# A two-helix minibinder against ribosome-binding factor A

This site on ribosome-binding factor A from Bacillota posed a problem of mixed chemistry. A helix presented leucines, isoleucines and a tyrosine, while the neighbouring strands offered hydroxyl groups and charges of both signs. A 65-residue minibinder had to complement both surfaces with its two helices.

Target sequence: MASHRNEKINGLIQRELSLIIIHKMKDTRITDSNVSITRVKASSDLKTATVYVSIVGDENQKKIVLELLNNAKSFLRSSLGQVITVHSVPALVFEIDNSIEYGMHIESILQSLKDDKKSKDQNEENS

Starting binder: SPPLTTGQKIARVEQAGRDWRAEQDQLQDKMNAAGGDEAAREEVRREQRESTDRFRARVDAILAQ

Modelled complex:
């Protein structure tokens, strides 16, 4: 369960780290992949923060971009320390967030069912 | 078992999606509690995959009905 302090730190890291990535990471594989931070979860001891990212691309492209982010995590942590006012900046760990992709998959299934229902509605009940 | 109407399939897929999301949110909390413990993080990743596998199977079963 996150504390008020962890929730504030999560939001601060998400906002500032998003800006740092946009402005400081110039590798075209990152810029072309539409990297988005979807969630930050600092550990209860504030030693680590898991940064969940959504990455546009196939599985190989996601793997490459995730490696680039994790290879840059010391630089990103240092950059974050220049702009936030916390006692100690957590070590960053990047993880893929596939929830947007699965949400889109669910919506695709639902749309297909709705299209089929529309085709059949003249002959079948639907309240 | 009796076939589901398309409306019933829609409602059940919607609920499966909500249940999956709630489960993933709880697992993200567990991932965060693992902190730097890589063995614990790997265990959470396994649980995330199992949760997603159950979700896919549930949706497949609904669509087959």

All structures and outcomes here were predicted computationally, and none came from an experiment. Each mutant was built on and compared with the current lead, initially the starting binder.

Mutant 1. Val13→Ile scored about level with the current lead and was set aside. In binder helix 1, valine had packed against target Ile109 and Leu110, whereas isoleucine kept only Leu110. Elsewhere, binder Glu14 gained a salt bridge to target Lys114, and binder Lys9 lost contact with target Leu113. The extra carbon seemed tolerable but unhelpful.

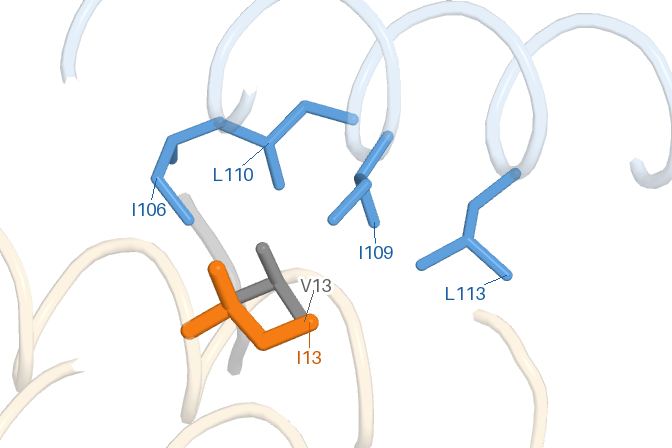
Val13→Ile beside target Ile106, Ile109, Leu110 and Leu113, with the old side chain gray, the new one orange and target residues blue. Each close-up shows one of several predicted models, with close polar atoms joined by dashes; a bond that most other predictions lack is treated as absent in the text.

Mutant 2. Arg41→Lys was far inferior by the score. From helix 2, the arginine had hydrogen-bonded to target Thr50, rested on Val93 and formed a salt bridge with Glu95. The mutant could not be placed reliably on the target. Lysine keeps the charge, so arginine's longer reach and broad guanidinium group probably mattered.

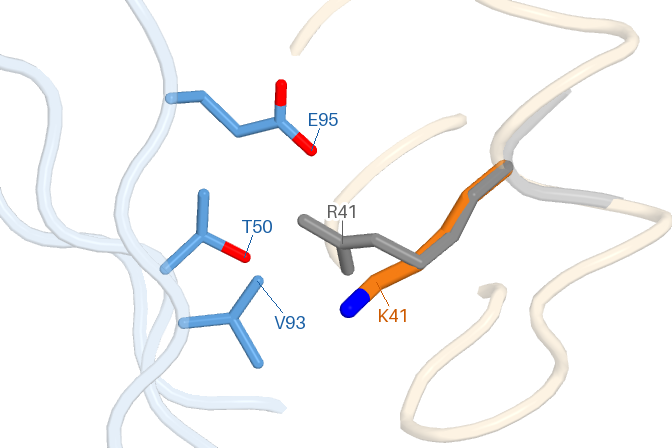
Arg41→Lys, overlaid on the earlier pose, with target Thr50, Val93 and Glu95.

Mutant 3. Leu63→Tyr proved inferior to the current lead. Near the end of helix 2, both side chains packed against target Ile109 and Leu113, so the contacts left the decline unexplained. A rigid, hydroxyl-bearing ring may have fitted this aliphatic patch less well.

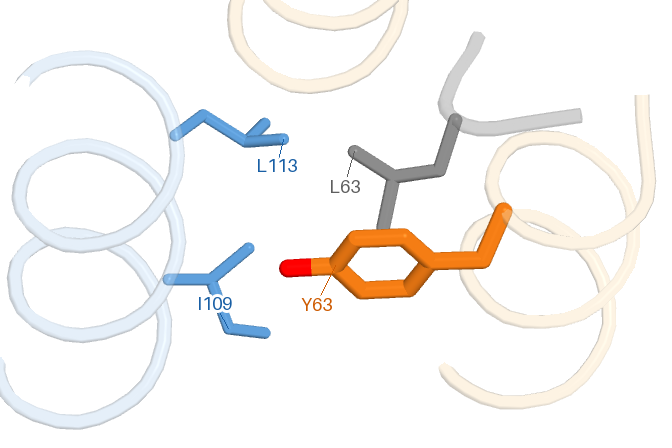
Leu63→Tyr with target Ile109 and Leu113.

Mutant 4. Trp20→Phe left the score essentially unchanged and was not kept. The smaller ring on helix 1 still lay against target Tyr102 but no longer reached Ser99, while binder Gln28 gained a backbone hydrogen bond with target Tyr52. One ring apparently sufficed.

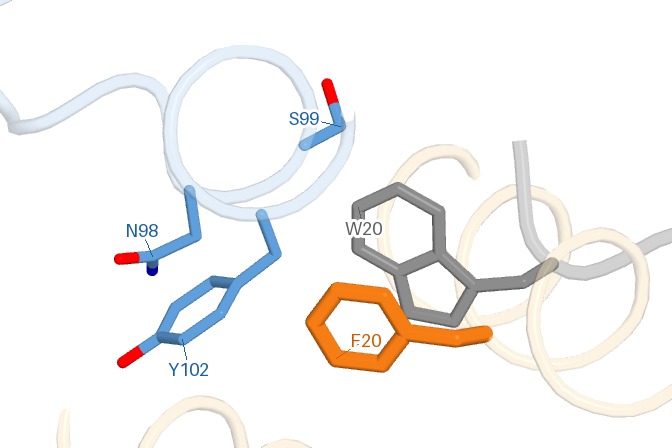
Trp20→Phe near target Asn98, Ser99 and Tyr102.

Mutant 5. Asp25→His + Arg45→Gln came out markedly inferior. Binder Asp25 in helix 1 had paired with target Arg39, and binder Arg45 in helix 2 with target Glu95. No dependable binding arrangement emerged for the mutant. Removing two complementary charges was a plausible cause, although their shares could not be separated.

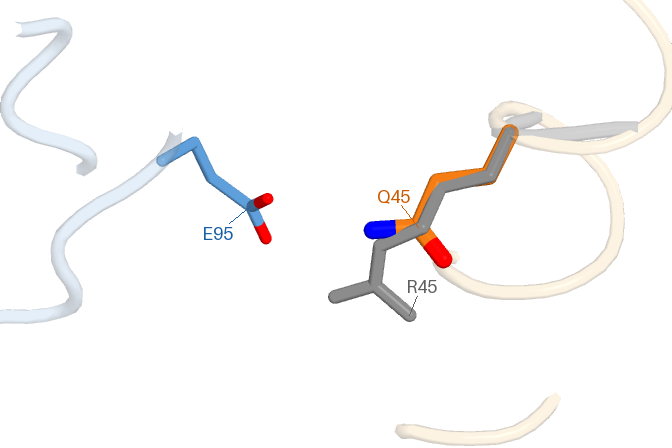
Arg45→Gln, overlaid on the earlier pose, with target Glu95.

Mutant 6. Arg21→Leu + Asp29→Lys roughly tied with the current lead, which stayed in place. In helix 1, Arg21 had lacked a consistent partner, and leucine only grazed target Ser99. Binder Asp29 had formed a salt bridge with target Lys41, whereas its replacement found no lasting contact. That bridge therefore appeared dispensable in this setting.

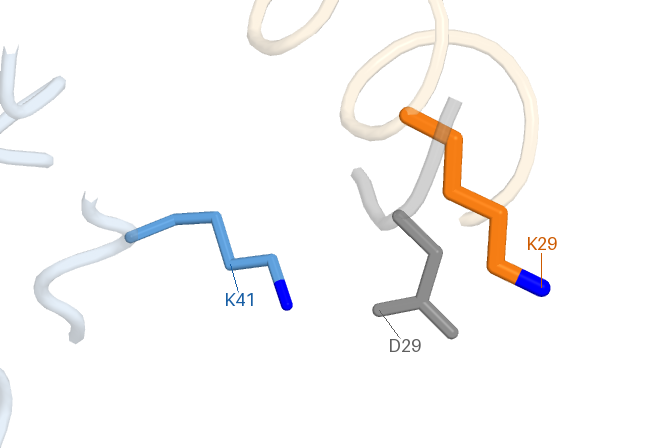
Asp29→Lys beside target Lys41.

Mutant 7. Phe55→Leu + Leu63→Val made no appreciable difference and was dropped. In helix 2, Leu55 retained the phenylalanine's contact with target Ile106 and added Tyr102, while the shorter Val63 lost target Leu113 and merely brushed Ile109. Binder Arg56 lost its hydrogen bond to target Tyr102, and binder Gln28 gained a backbone one with target Tyr52. Gains and losses may have cancelled.

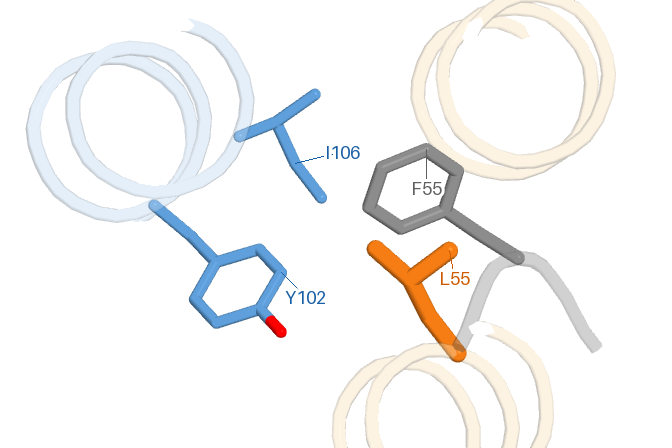
Phe55→Leu with target Tyr102 and Ile106.

Mutant 8. Val13→Phe was inferior by a wide margin. Valine had nestled against target Ile109 and Leu110, but with phenylalanine the binder's position became uncertain. Since isoleucine had been tolerated, this spot probably had room for one more carbon but not an aromatic ring.

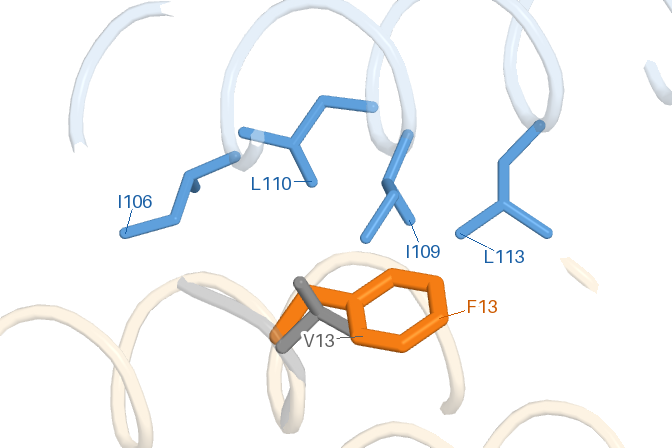
Val13→Phe, overlaid on the earlier pose, with target Ile106, Ile109, Leu110 and Leu113.

Mutant 9. Arg56→Gln was superior by the score and became the current lead. The helix 2 arginine had packed against and hydrogen-bonded to target Tyr102, yet glutamine made no persistent contact. The contacts did not account for the gain.

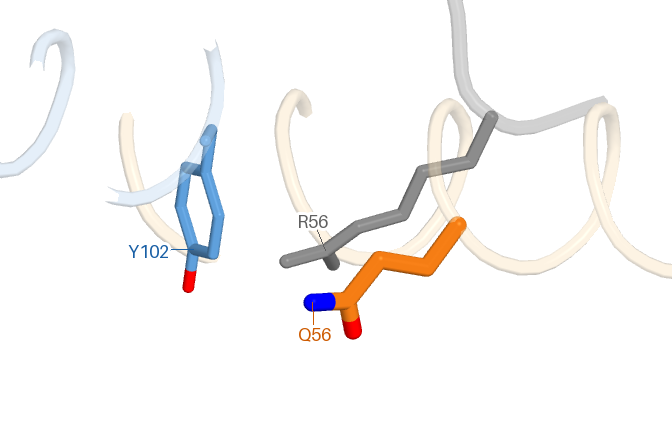
Arg56→Gln beside target Tyr102.

Mutant 10. Glu14→Lys + Val59→Arg gave a far inferior score. Glu14 in helix 1 had leaned on target Leu110, and Val59 in helix 2 had skimmed target Ile109. The mutant yielded no trustworthy complex. A positive charge near target Lys114, or a bulky charged group beside its hydrophobic Ile109, could have been responsible.

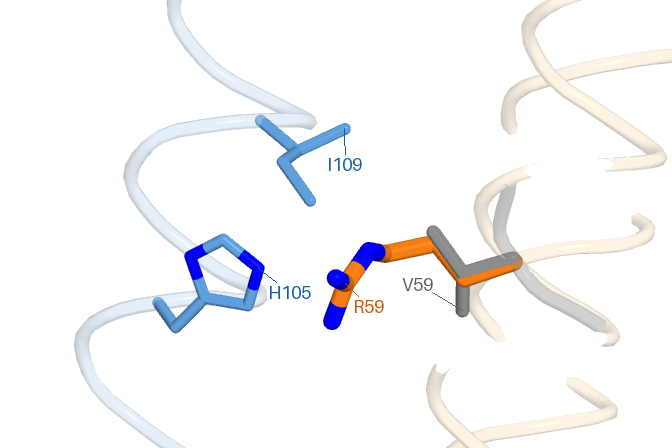
Val59→Arg, overlaid on the earlier pose, with target His105 and Ile109.

Mutant 11. Arg45→Tyr + Phe55→Ile ranked as inferior. Binder Tyr45 touched target Glu95 without the arginine's salt bridge, and binder position 55 switched from target Ile106 to Tyr102. Binder Trp20 and Gln56 gained contacts on the target helix, but Gln28, Asp29 and Met31 each lost one on the strands. The strand losses perhaps dominated, though neither mutation was tested alone.

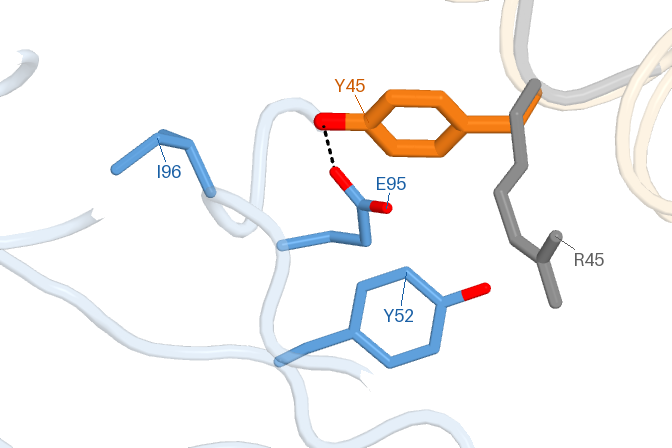
Arg45→Tyr with target Tyr52, Glu95 and Ile96, the old binder overlaid on the new pose.

Mutant 12. Phe55→Ser was on a par with the current lead and was not adopted. Serine exchanged packing on target Ile106 for packing and hydrogen bonds with Tyr102. Among other shifts, binder Glu14 paired with target Lys114, and binder Asn32 lost its hydrogen bond to target Tyr52. Position 55 evidently did not require a large hydrophobic group.

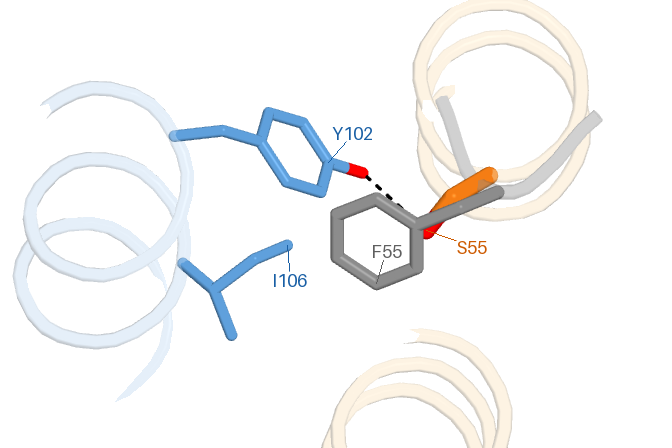
Phe55→Ser with target Tyr102 and Ile106.

Mutant 13. With Arg21→Gln, the score held steady and the current lead remained. Arginine had made only glancing contact with target Gly103 and Ile106, while glutamine hydrogen-bonded to target Ser99. Such a bond may have earned little because it replaced bonds to water.

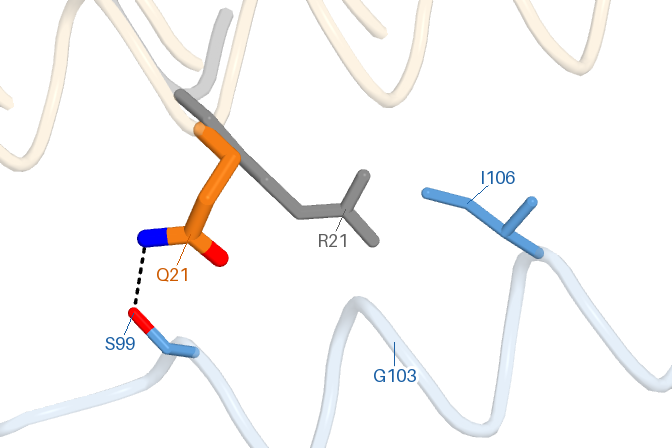
Arg21→Gln near target Ser99, Gly103 and Ile106.

Mutant 14. Asn32→Phe + Arg41→Lys was inferior by the score. In helix 1, phenylalanine kept the packing on target Lys41 and added Ala42, but forfeited asparagine's hydrogen bonds to target Thr50 and Tyr52. The binder's new lysine preserved the salt bridge to target Glu95 but lost packing there and on Val93. Mutant 2 made lysine the likelier cause, leaving phenylalanine's effect unresolved.

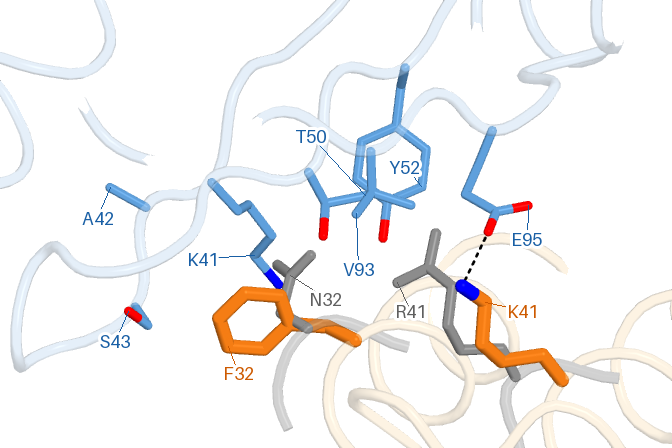
Asn32→Phe + Arg41→Lys with target Lys41, Ala42, Thr50, Tyr52, Val93 and Glu95.

Mutant 15. Gln28→Asp + Phe55→Asn proved superior, and both mutations joined Gln56 in the current lead. In helix 1, Gln28 had hydrogen-bonded to target Arg39 and rested on Tyr52. Aspartate formed salt bridges with target Arg39 and Lys41 and added a hydrogen bond to that tyrosine. Binder Asn55 left target Ile106 to pack against and hydrogen-bond with Tyr102, which binder Gln56 now also touched. Charge pairing was an attractive explanation, but neither mutation was isolated.

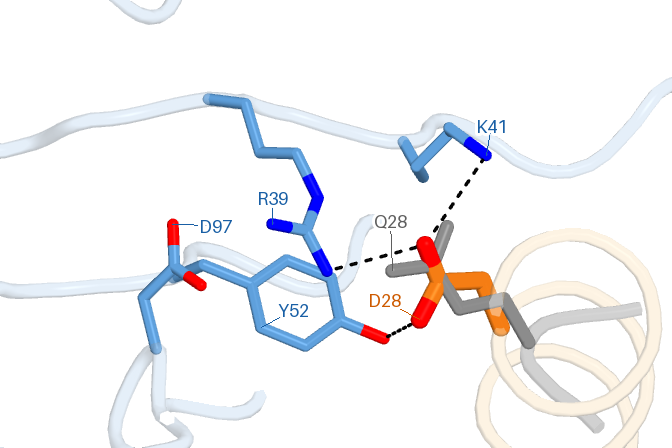
Gln28→Asp among target Arg39, Lys41, Tyr52 and Asp97.

Mutant 16. Ile10→Val + Asn32→Leu earned a superior score, and both were carried forward. Early in helix 1, valine retained target Leu113 and Lys114 but lost Lys117. Binder Asn32 had touched target Ser43 and hydrogen-bonded to Thr48, Thr50 and the Lys41 backbone. Leucine instead packed across target Lys41, Ala42, Ser43, Thr48 and Ala49. Burying the carbon atoms of this partly polar surface may have helped, although valine could also have contributed.

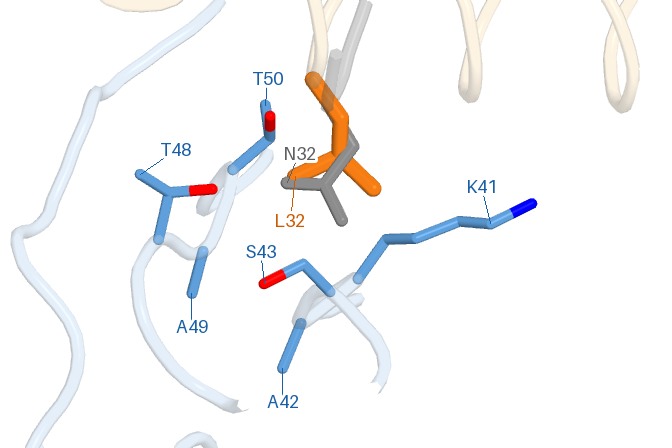
Asn32→Leu with target Lys41, Ala42, Ser43, Thr48, Ala49 and Thr50.

Mutant 17. Arg45→Lys + Leu63→Ser turned out inferior and was discarded. Lysine maintained the salt bridge to target Glu95, but serine lost target Leu113 and scarcely reached Ile109. Binder Gln56 also lost a hydrogen bond to target Tyr102. Reduced hydrophobic packing seemed a likely cost, though a penalty from lysine could not be excluded.

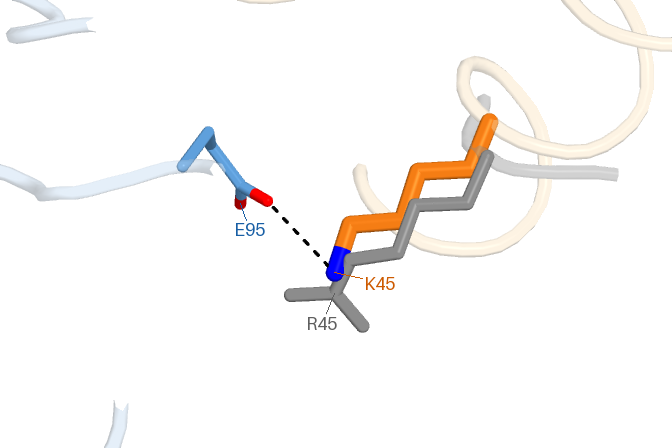
Arg45→Lys beside target Glu95.

The best design overall was mutant 16, which carried Ile10→Val + Gln28→Asp + Asn32→Leu + Phe55→Asn + Arg56→Gln. It was far superior to the start by the score, and its interface was predicted with confidence.

Final binder: SPPLTTGQKVARVEQAGRDWRAEQDQLDDKMLAAGGDEAAREEVRREQRESTDRNQARVDAILAQ

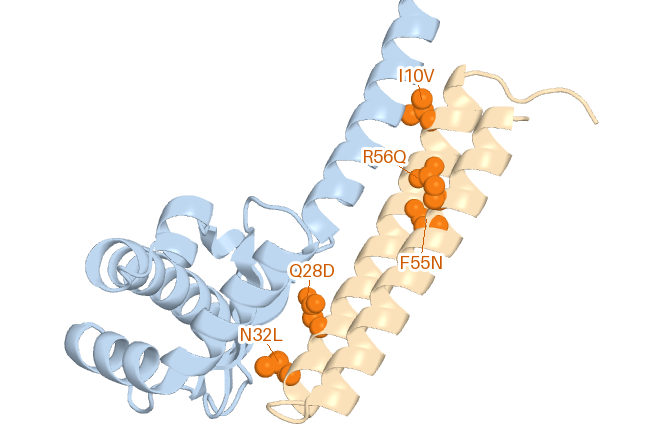
The whole final complex, with the target pale blue, the binder pale orange and side chains that differ from the start as orange spheres.

Along the target helix, the predictions favored modest aliphatic side chains: binder Val10, Val13 and Leu63 together covered target Ile109, Leu110 and Leu113. Target Tyr102 was met by an aromatic ring at binder position 20, where tryptophan and phenylalanine both served, and by the binder's neutral, polar Thr52, Asn55 and Gln56.

On the strands, they favored complementary charges beside nonpolar packing. Binder Asp28 faced target Arg39, binder Arg41 and Arg45 paired with target Glu95, and binder Leu32 covered the patch around target Ala42. Binder positions 21 and 29 appeared more forgiving.

The predictions argued against phenylalanine at binder position 13, lysine at 41 and tyrosine at 63. Less certainly, because the evidence came from paired mutations, they also discouraged replacing binder Arg45, shrinking Leu63 to serine, or placing positive charges at positions 14 and 59.